Reading a nanobody interface, variant by variant

Target, a DUF7659 family protein from Staphylococcus epidermidis: MEKTIAEMKERHREEINNLPMAFAFNNKQLQEGLEKLSASKDEVVGIGAGGFMKKEDVHLLNDTLLRHEKELKLLKNN

Starting nanobody: QVQLVESGGGLVQAGGSLRLSCAASGFTYSDYIMWWYRQAPGKEREWVAAIEQGRGDTWYADSVKGRFTISRDNAKNTVYLQMNSLKPEDTAVYYCNVLLNDRGGIFKLYWGQGTQVTVSA

Modelled complex:
Amino acid sequence: MEKTIAEMKERHREEINNLPMAFAFNNKQLQEGLEKLSASKDEVVGIGAGGFMKKEDVHLLNDTLLRHEKELKLLKNN
Amino acid sequence: QVQLVESGGGLVQAGGSLRLSCAASGFTYSDYIMWWYRQAPGKEREWVAAIEQGRGDTWYADSVKGRFTISRDNAKNTVYLQMNSLKPEDTAVYYCNVLLNDRGGIFKLYWGQGTQVTVSA
Repeated sequence: MEKTIAEMKERHREEINNLPMAFAFNNKQLQEGLEKLSASKDEVVGIGAGGFMKKEDVHLLNDTLLRHEKELKLLKNN
Repeated sequence: QVQLVESGGGLVQAGGSLRLSCAASGFTYSDYIMWWYRQAPGKEREWVAAIEQGRGDTWYADSVKGRFTISRDNAKNTVYLQMNSLKPEDTAVYYCNVLLNDRGGIFKLYWGQGTQVTVSA
């Protein structure tokens, strides 16, 4: 576990950025994102701010965010 | 202020049913997902069911498929979890959750207080 909040937040950002998600603000970007995810439009859902993920993968985002909350709490308490 | 308030938990015999409710307020995002999670004693919190705002698509963890149904009443801003054919292993605190992404691109999870479900053999 990192020694500082800043170091931990950097790792947290990297972990979010490495999740299987895509962002689109137009139809070309949507097609590119679907190819990146190897998914059809019916297999994905929006996660806000133009982002989308496969339904089967969205729990990875939630689970990662929950772990990040726990890790930050532990660092602040110790 | 985002608020999520669960209700409907209780004690039920195996094979029975319960319906959980989650009253949601305090956000105006158009593109979000509502979830039910649960946490059994000594275990990590795990997802159970989800419903997305747009098309209303739903999906479930394998352990509850065919037994649990998530649904929404938009007029009441309330999400439900209908739990049928309950088993002792479904015993847990059940949490409502929303994942929001603001205009700054930051994901935030919001949780309710949880409601206890106990399934006796």

Residues are numbered sequentially along each chain, not by an antibody scheme. The site combines the target's strand at V44 to G48, its helical surface from K55 to K70, and nearby I16 and M21. All structures and changes in binding here are computed, and none is measured. Mutations are always in the binder, each made on the best design so far, which is initially the starting sequence.

1. Q: I33 in CDR1 grazes the target's strand and V58, while N97 in CDR3 hydrogen-bonds to target N62. True or false: with I to L at position 33 and N to L at position 97, predicted binding weakens. A: True. L33 still makes only light contact, and L97 just brushes target L66. Leucine's side chain cannot hydrogen-bond, so losing the link to N62 is a plausible cause.

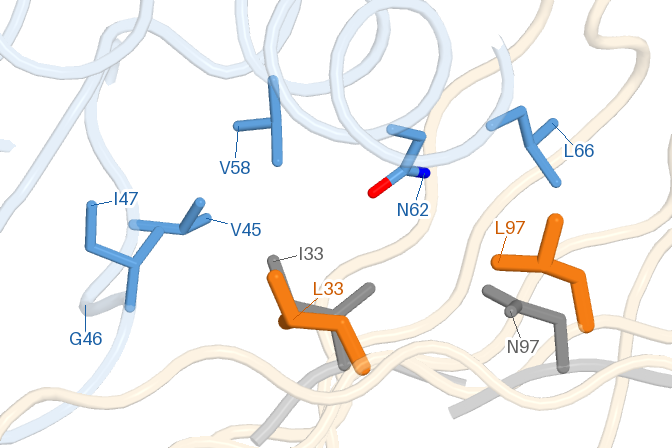
I to L at position 33 and N to L at position 97 near target V58, N62 and L66, with old side chains gray, new ones orange and target residues blue. Dashes in these pictures mark polar contacts in a single prediction; the text goes by what most predictions agree on, which may be fewer bonds.

2. Q: D31 hydrogen-bonds to the backbone of target G48, E52 in CDR2 rests on target V45, and F107 in CDR3 nestles among target I16, M21, I47, L61 and L65. True or false: D to N at position 31, E to I at position 52 and F to L at position 107 should favor binding. A: False; predicted binding falls sharply, and no reliable complex emerges. Leucine may underfill the ring's hydrophobic pocket, though the other mutations could contribute.

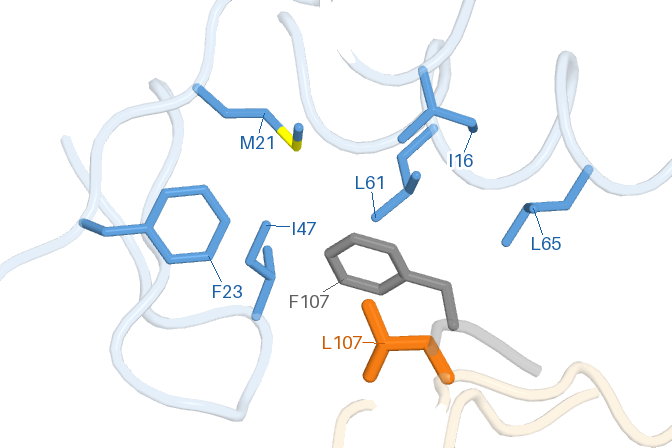
F to L at position 107 among target I16, M21, I47, L61 and L65.

3. Q: D31 bonds to target G48, N97 bonds to target N62, and L99 lies against target L61. What affinity change is expected from D to N at position 31, N to S at position 97 and L to F at position 99? A: A large predicted decrease, with the binder's placement uncertain. Serine may be too short to reach N62, and phenylalanine may crowd the helix.

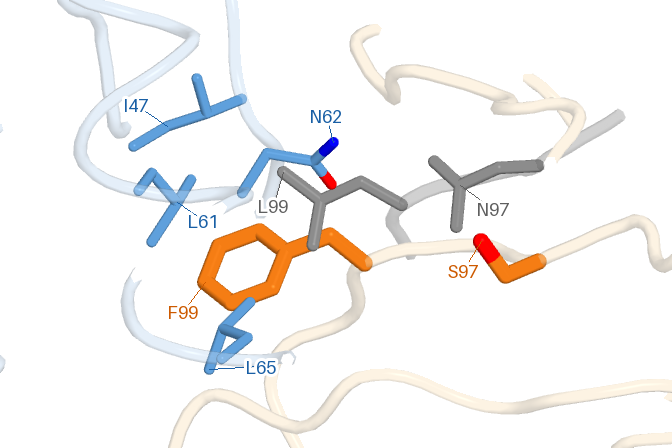
L to F at position 99 and N to S at position 97 beside target L61, N62 and L65.

4. Q: I33 skims the target's strand, and L99 touches target L61. My colleague expects poorer binding from I to M at position 33 and L to M at position 99. Do the predictions agree? A: Yes, by a wide margin. Yet M33 packs against target V45, I47 and V58, and M99 against L61 and L65. Binder F107 loses target M21, but the contacts do not readily explain so large a drop.

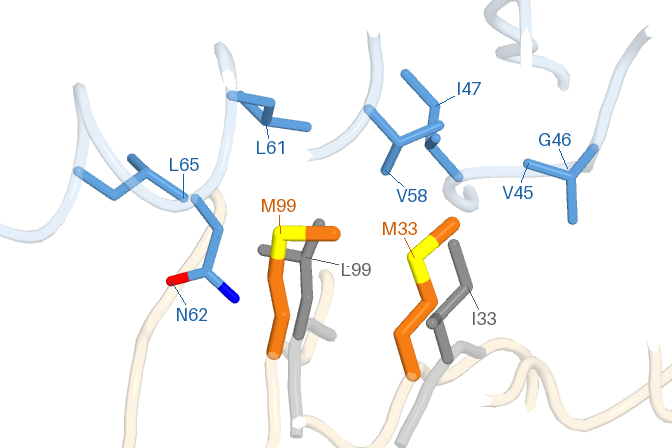
I to M at positions 33 and L to M at 99 near target V45, I47, V58, L61 and L65.

5. Q: S30 has no lasting target contact, E52 meets target V45, and L99 meets target L61. True or false: with S to T at position 30, E to Y at position 52 and L to V at position 99, modelled binding weakens. A: False; it improves, and all three mutations carry forward. Y52 covers target V45 and G46 and hydrogen-bonds to the G46 backbone, V99 touches target L65, and T30 stays unengaged. Tyrosine plausibly suits a strand offering both nonpolar surface and exposed backbone, but its contribution is not isolated.

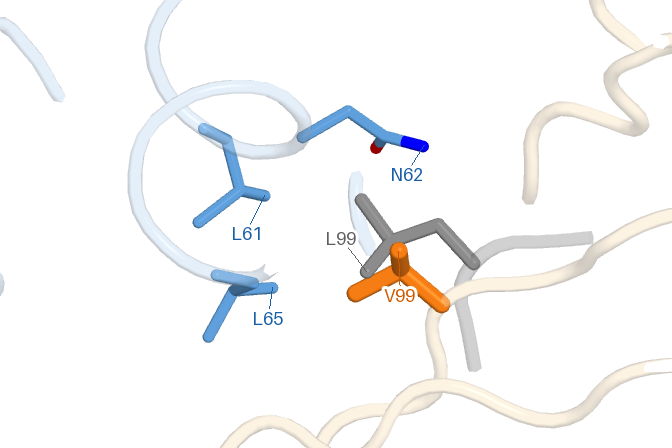
L to V at position 99 beside target L61, N62 and L65.

6. Q: N97 bonds to target N62, D102 grazes target A49, and R103 leans on target F25. True or false: N to K at position 97, D to T at position 102 and R to K at position 103 should favor binding. A: False; the prediction is far worse and gives no dependable pose. A long, charged lysine may fit badly where a compact amide meets the helix.

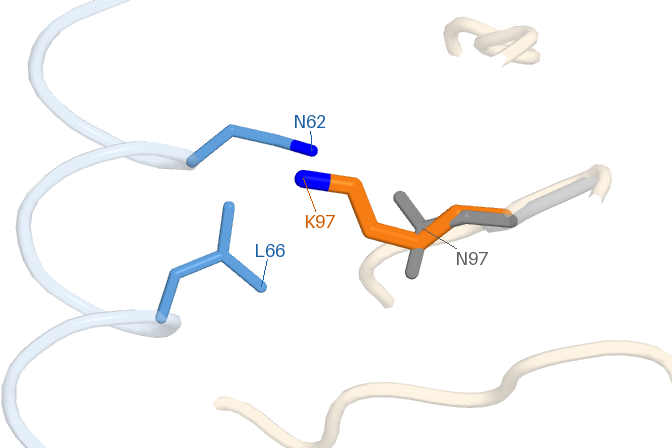
N to K at position 97 near target N62 and L66, with the variant laid onto the earlier design's pose.

7. Q: V99 contacts target L65, and F107 occupies the hydrophobic pocket. What affinity change is expected from V to I at position 99 and F to V at position 107? A: A steep predicted decrease, with no settled binding mode. Valine probably leaves much of the pocket empty, although I99 may share the blame.

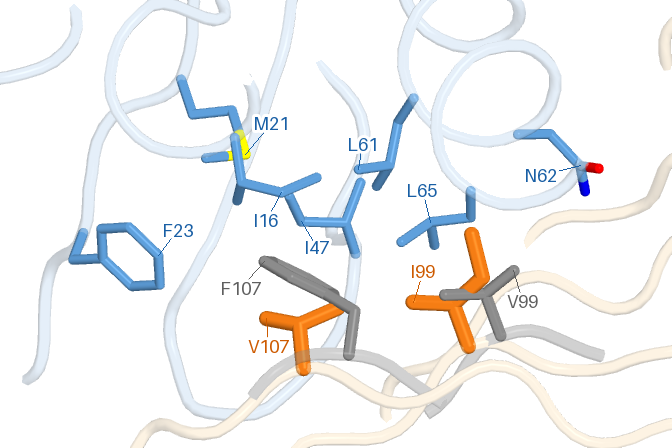
F to V at position 107 and V to I at position 99 near target I16, M21, I47, L61 and L65.

8. Q: D57 in CDR2 forms a salt bridge with target K55, and R103 touches target F25. Is my colleague right to expect poorer binding from D to Q at position 57 and R to M at position 103? A: Yes, predicted binding is weaker. Neutral Q57 only brushes K55 and the strand, M103 has no steady partner, and binder W59 loses its hydrogen bond to the K55 backbone. The missing charge pair is a likely contributor.

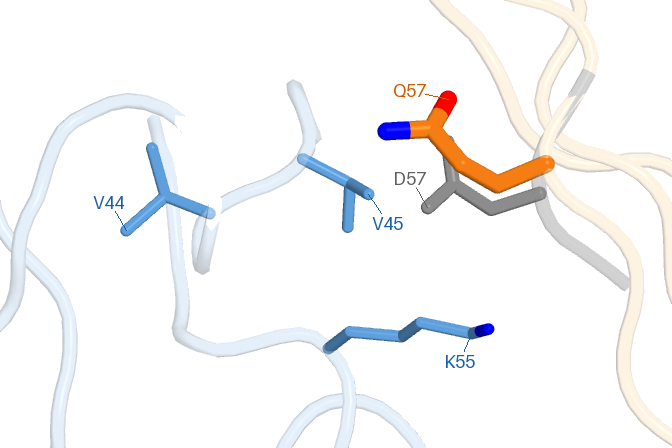
D to Q at position 57 near target V44, V45 and K55.

9. Q: D57 pairs with target K55, and V99 sits against target L65. True or false: with D to H at position 57 and V to Y at position 99, predicted binding weakens. A: True, greatly, and the pose becomes unreliable. Histidine lacks the negative charge that suits K55, and tyrosine may be too bulky beside the helix.

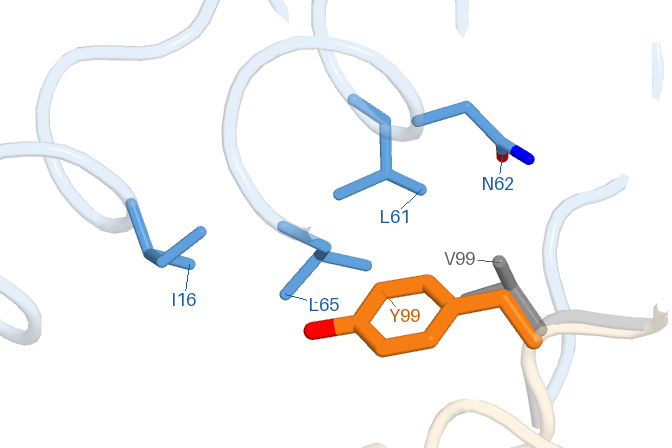
V to Y at position 99 near target L61, N62 and L65, with the variant laid onto the earlier design's pose.

10. Q: R55 hydrogen-bonds to the backbone of target D42 and V44, N97 bonds to target N62, and F107 fills the pocket. True or false: R to Y at position 55, N to Q at position 97 and F to I at position 107 should favor binding. A: False; predicted binding is much poorer, with no convincing complex. Several anchoring contacts are disturbed together, so no single cause stands out.

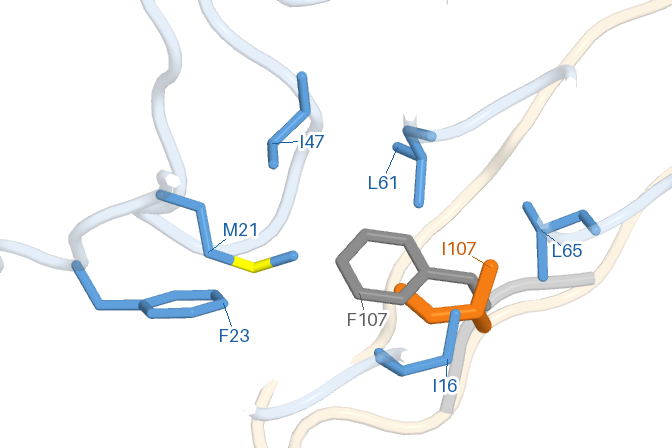
F to I at position 107 among target I16, M21, I47, L61 and L65, with the variant laid onto the earlier design's pose.

11. Q: Y52 bonds to the backbone of target G46, and L109 in CDR3 lies along target L65, L66 and E69. What affinity change is expected from Y to F at position 52 and L to W at position 109? A: A large predicted decrease, leaving the pose in doubt. Phenylalanine lacks tyrosine's hydrogen-bonding hydroxyl, and tryptophan may crowd the helix; either could be responsible.

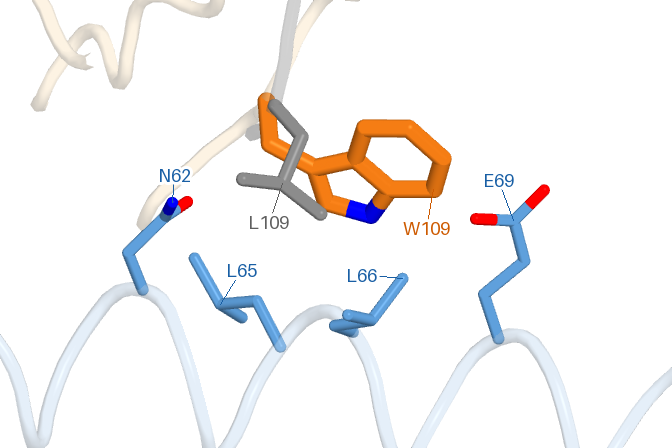
L to W at position 109 beside target N62, L65, L66 and E69.

12. Q: D57 bridges to target K55, and L109 touches target L65, L66 and E69. My colleague expects poorer binding from D to E at position 57 and L to S at position 109. What is your opinion? A: The variant is predicted to bind more strongly, and both mutations carry forward. E57 keeps the salt bridge, S109 touches only L65, and binder Y37 shifts its hydrogen bond from target N62 to D63. A smaller residue at 109 may let the binder settle better against the helix.

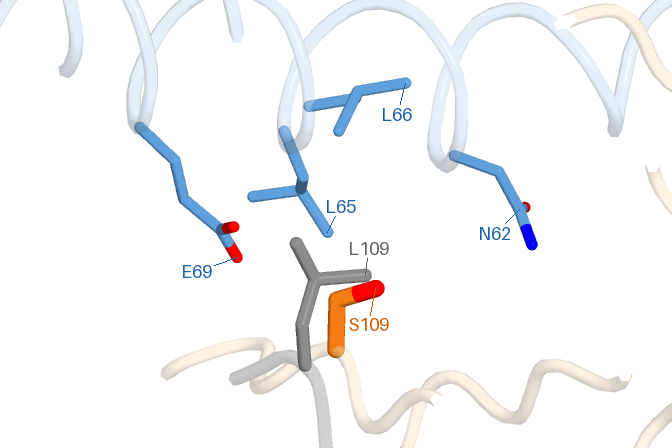
L to S at position 109 beside target N62, L65, L66 and E69.

13. Q: G104 in CDR3 has no steady target contact, and S109 touches target L65. True or false: with G to S at position 104 and S to I at position 109, modelled binding weakens. A: True, substantially. S104 stays unengaged and I109 adds target L66, but binder Y37 loses target N62 and D63, and binder W35 loses target H59. Added bulk may disturb the fit, or the loop may need glycine's flexibility.

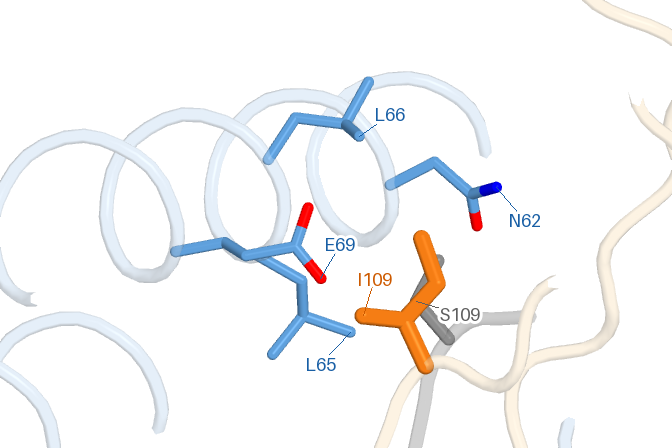
S to I at position 109 near target N62, L65, L66 and E69.

14. Q: G54 in CDR2 makes no lasting contact, while S109 meets target L65. True or false: G to I at position 54 and S to I at position 109 should favor binding. A: False; predicted binding drops heavily. I54 finds no partner, while I109 reaches target N62, L65 and E69. The contacts do not explain the loss, but I109 is shared with the previous variant.

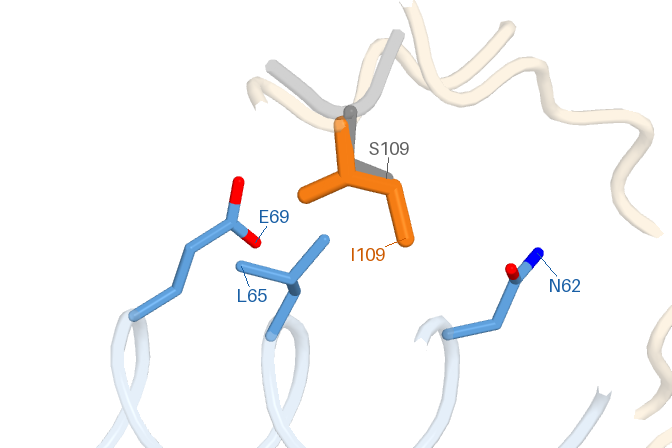
S to I at position 109 against target N62, L65 and E69.

15. Q: G54 and G104 lack steady partners, and S109 touches target L65. What affinity change is expected from combining G to I at position 54, G to S at position 104 and S to I at position 109? A: A large predicted decrease. I54 and S104 stay unengaged, I109 touches only L65, and binder W47 and V99 lose target H59 and N62, respectively. Suspicion of I109 grows, though it always accompanies the loss of a glycine.

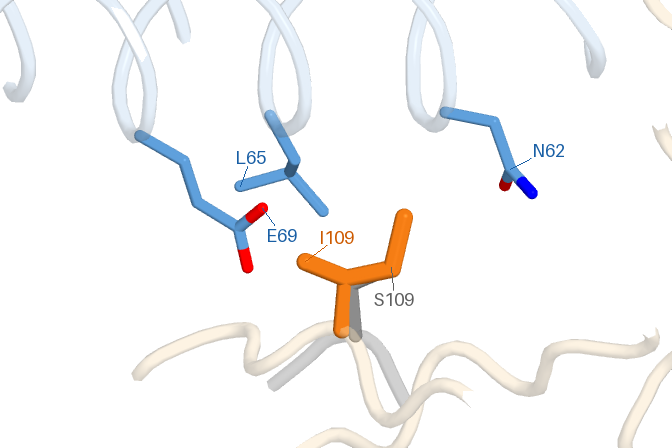
S to I at position 109, shown with target N62, L65 and E69.

16. Q: R55 bonds to the backbone of target V44, and F107 sits in the pocket. Is my colleague right to expect poorer binding from R to D at position 55 and F to S at position 107? A: Yes, predicted binding is far weaker, without a trustworthy pose. Aspartate cannot donate hydrogen bonds as arginine does, and small, polar serine seems ill suited to a hydrophobic pocket.

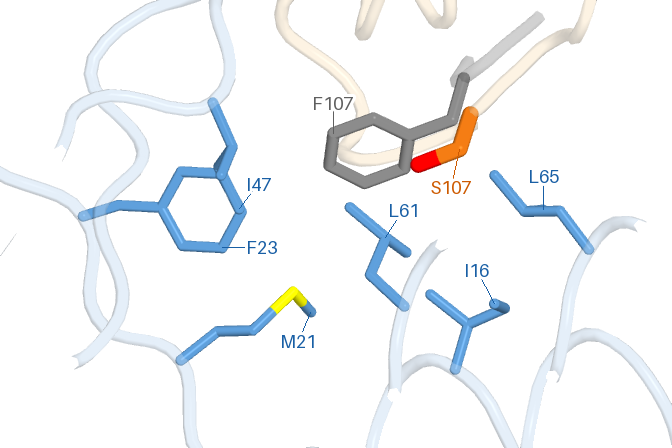
F to S at position 107 among target I16, M21, I47, L61 and L65.

17. Q: E57 pairs with target K55, G104 is unengaged, and S109 touches target L65. True or false: with E to D at position 57, G to S at position 104 and S to I at position 109, predicted binding weakens. A: True. D57 keeps the salt bridge, S104 has no partner, and I109 adds target L66 as binder Y37 loses target N62 and D63. The loss is milder than in variant 13, which differs only at position 57, suggesting that aspartate helps here.

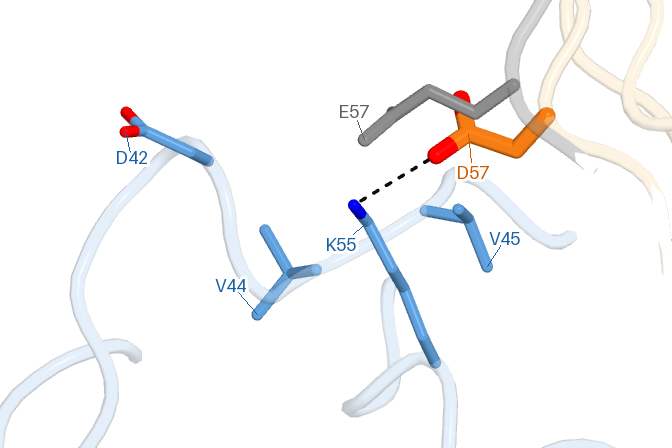
E to D at position 57 near target D42, V44, V45 and K55.

18. Q: E57 bridges to target K55, and K108 in CDR3 has no steady target contact. True or false: E to D at position 57 and K to H at position 108 should favor binding. A: True; predicted binding improves, and both mutations carry forward. D57 retains the salt bridge, and H108 stays unengaged. The contacts reveal no clear cause; the gain fits the earlier hint about aspartate, but H108 could act indirectly.

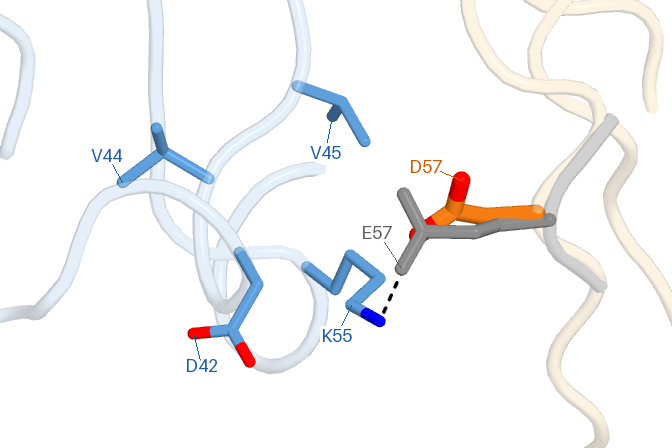
E to D at position 57, shown with target D42, V44, V45 and K55.

19. Q: R55 bonds to the backbone of target V44 while lying near like-charged target K55, and V99 contacts target L61, N62 and L65. What affinity change is expected from R to Y at position 55 and V to H at position 99? A: A large predicted decrease, with no well-defined complex. Removing the repulsion may not repay losing arginine's backbone bond, and a polar ring may fit poorly between the target's leucines.

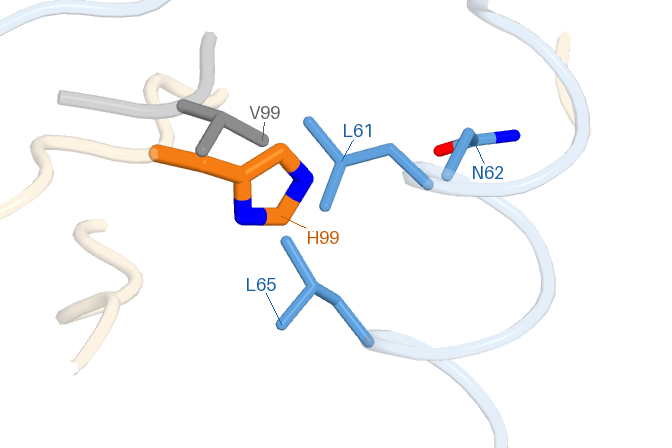
V to H at position 99 beside target L61, N62 and L65.

The best design overall is variant 18: QVQLVESGGGLVQAGGSLRLSCAASGFTYTDYIMWWYRQAPGKEREWVAAIYQGRGDTWYADSVKGRFTISRDNAKNTVYLQMNSLKPEDTAVYYCNVVLNDRGGIFHSYWGQGTQVTVSA

It differs from the start by T30, Y52, V99, H108 and S109, with position 57 back at aspartate. Its modelled interface is confident, and its predicted binding is far better than the start's.

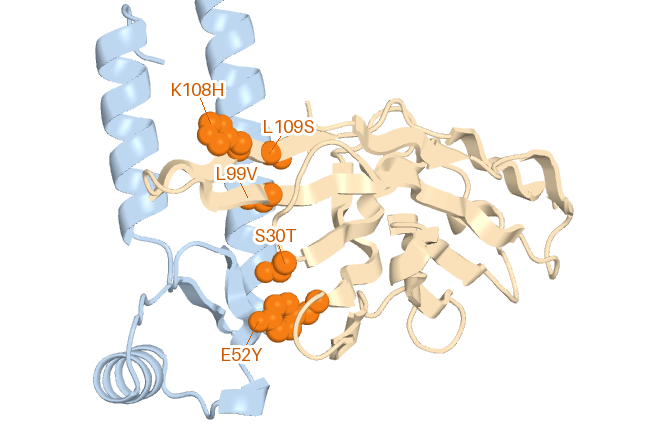
The final complex, with the target pale blue, the binder pale orange and side chains that differ from the start as orange spheres.

What does this target want? Because mutations always come in groups, these preferences are inferences. The predictions favor phenylalanine at binder position 107, filling the pocket of target I16, M21, I47, L61 and L65. Along the target's helix, they favor asparagine at 97 to bond with N62, compact valine at 99 and small serine at 109, with the binder's unvaried W35, Y37, W47 and W111 providing broad contact. Along the strand, they favor tyrosine at 52 and arginine at 55, both bonding to target backbone. Position 57 does best with an acid, probably aspartate, facing target K55. The predictions argue against shrinking 107, putting rings at 99, enlarging 109, neutralizing 57 or giving up these hydrogen bonds, and extra contacts alone do not ensure better predicted binding.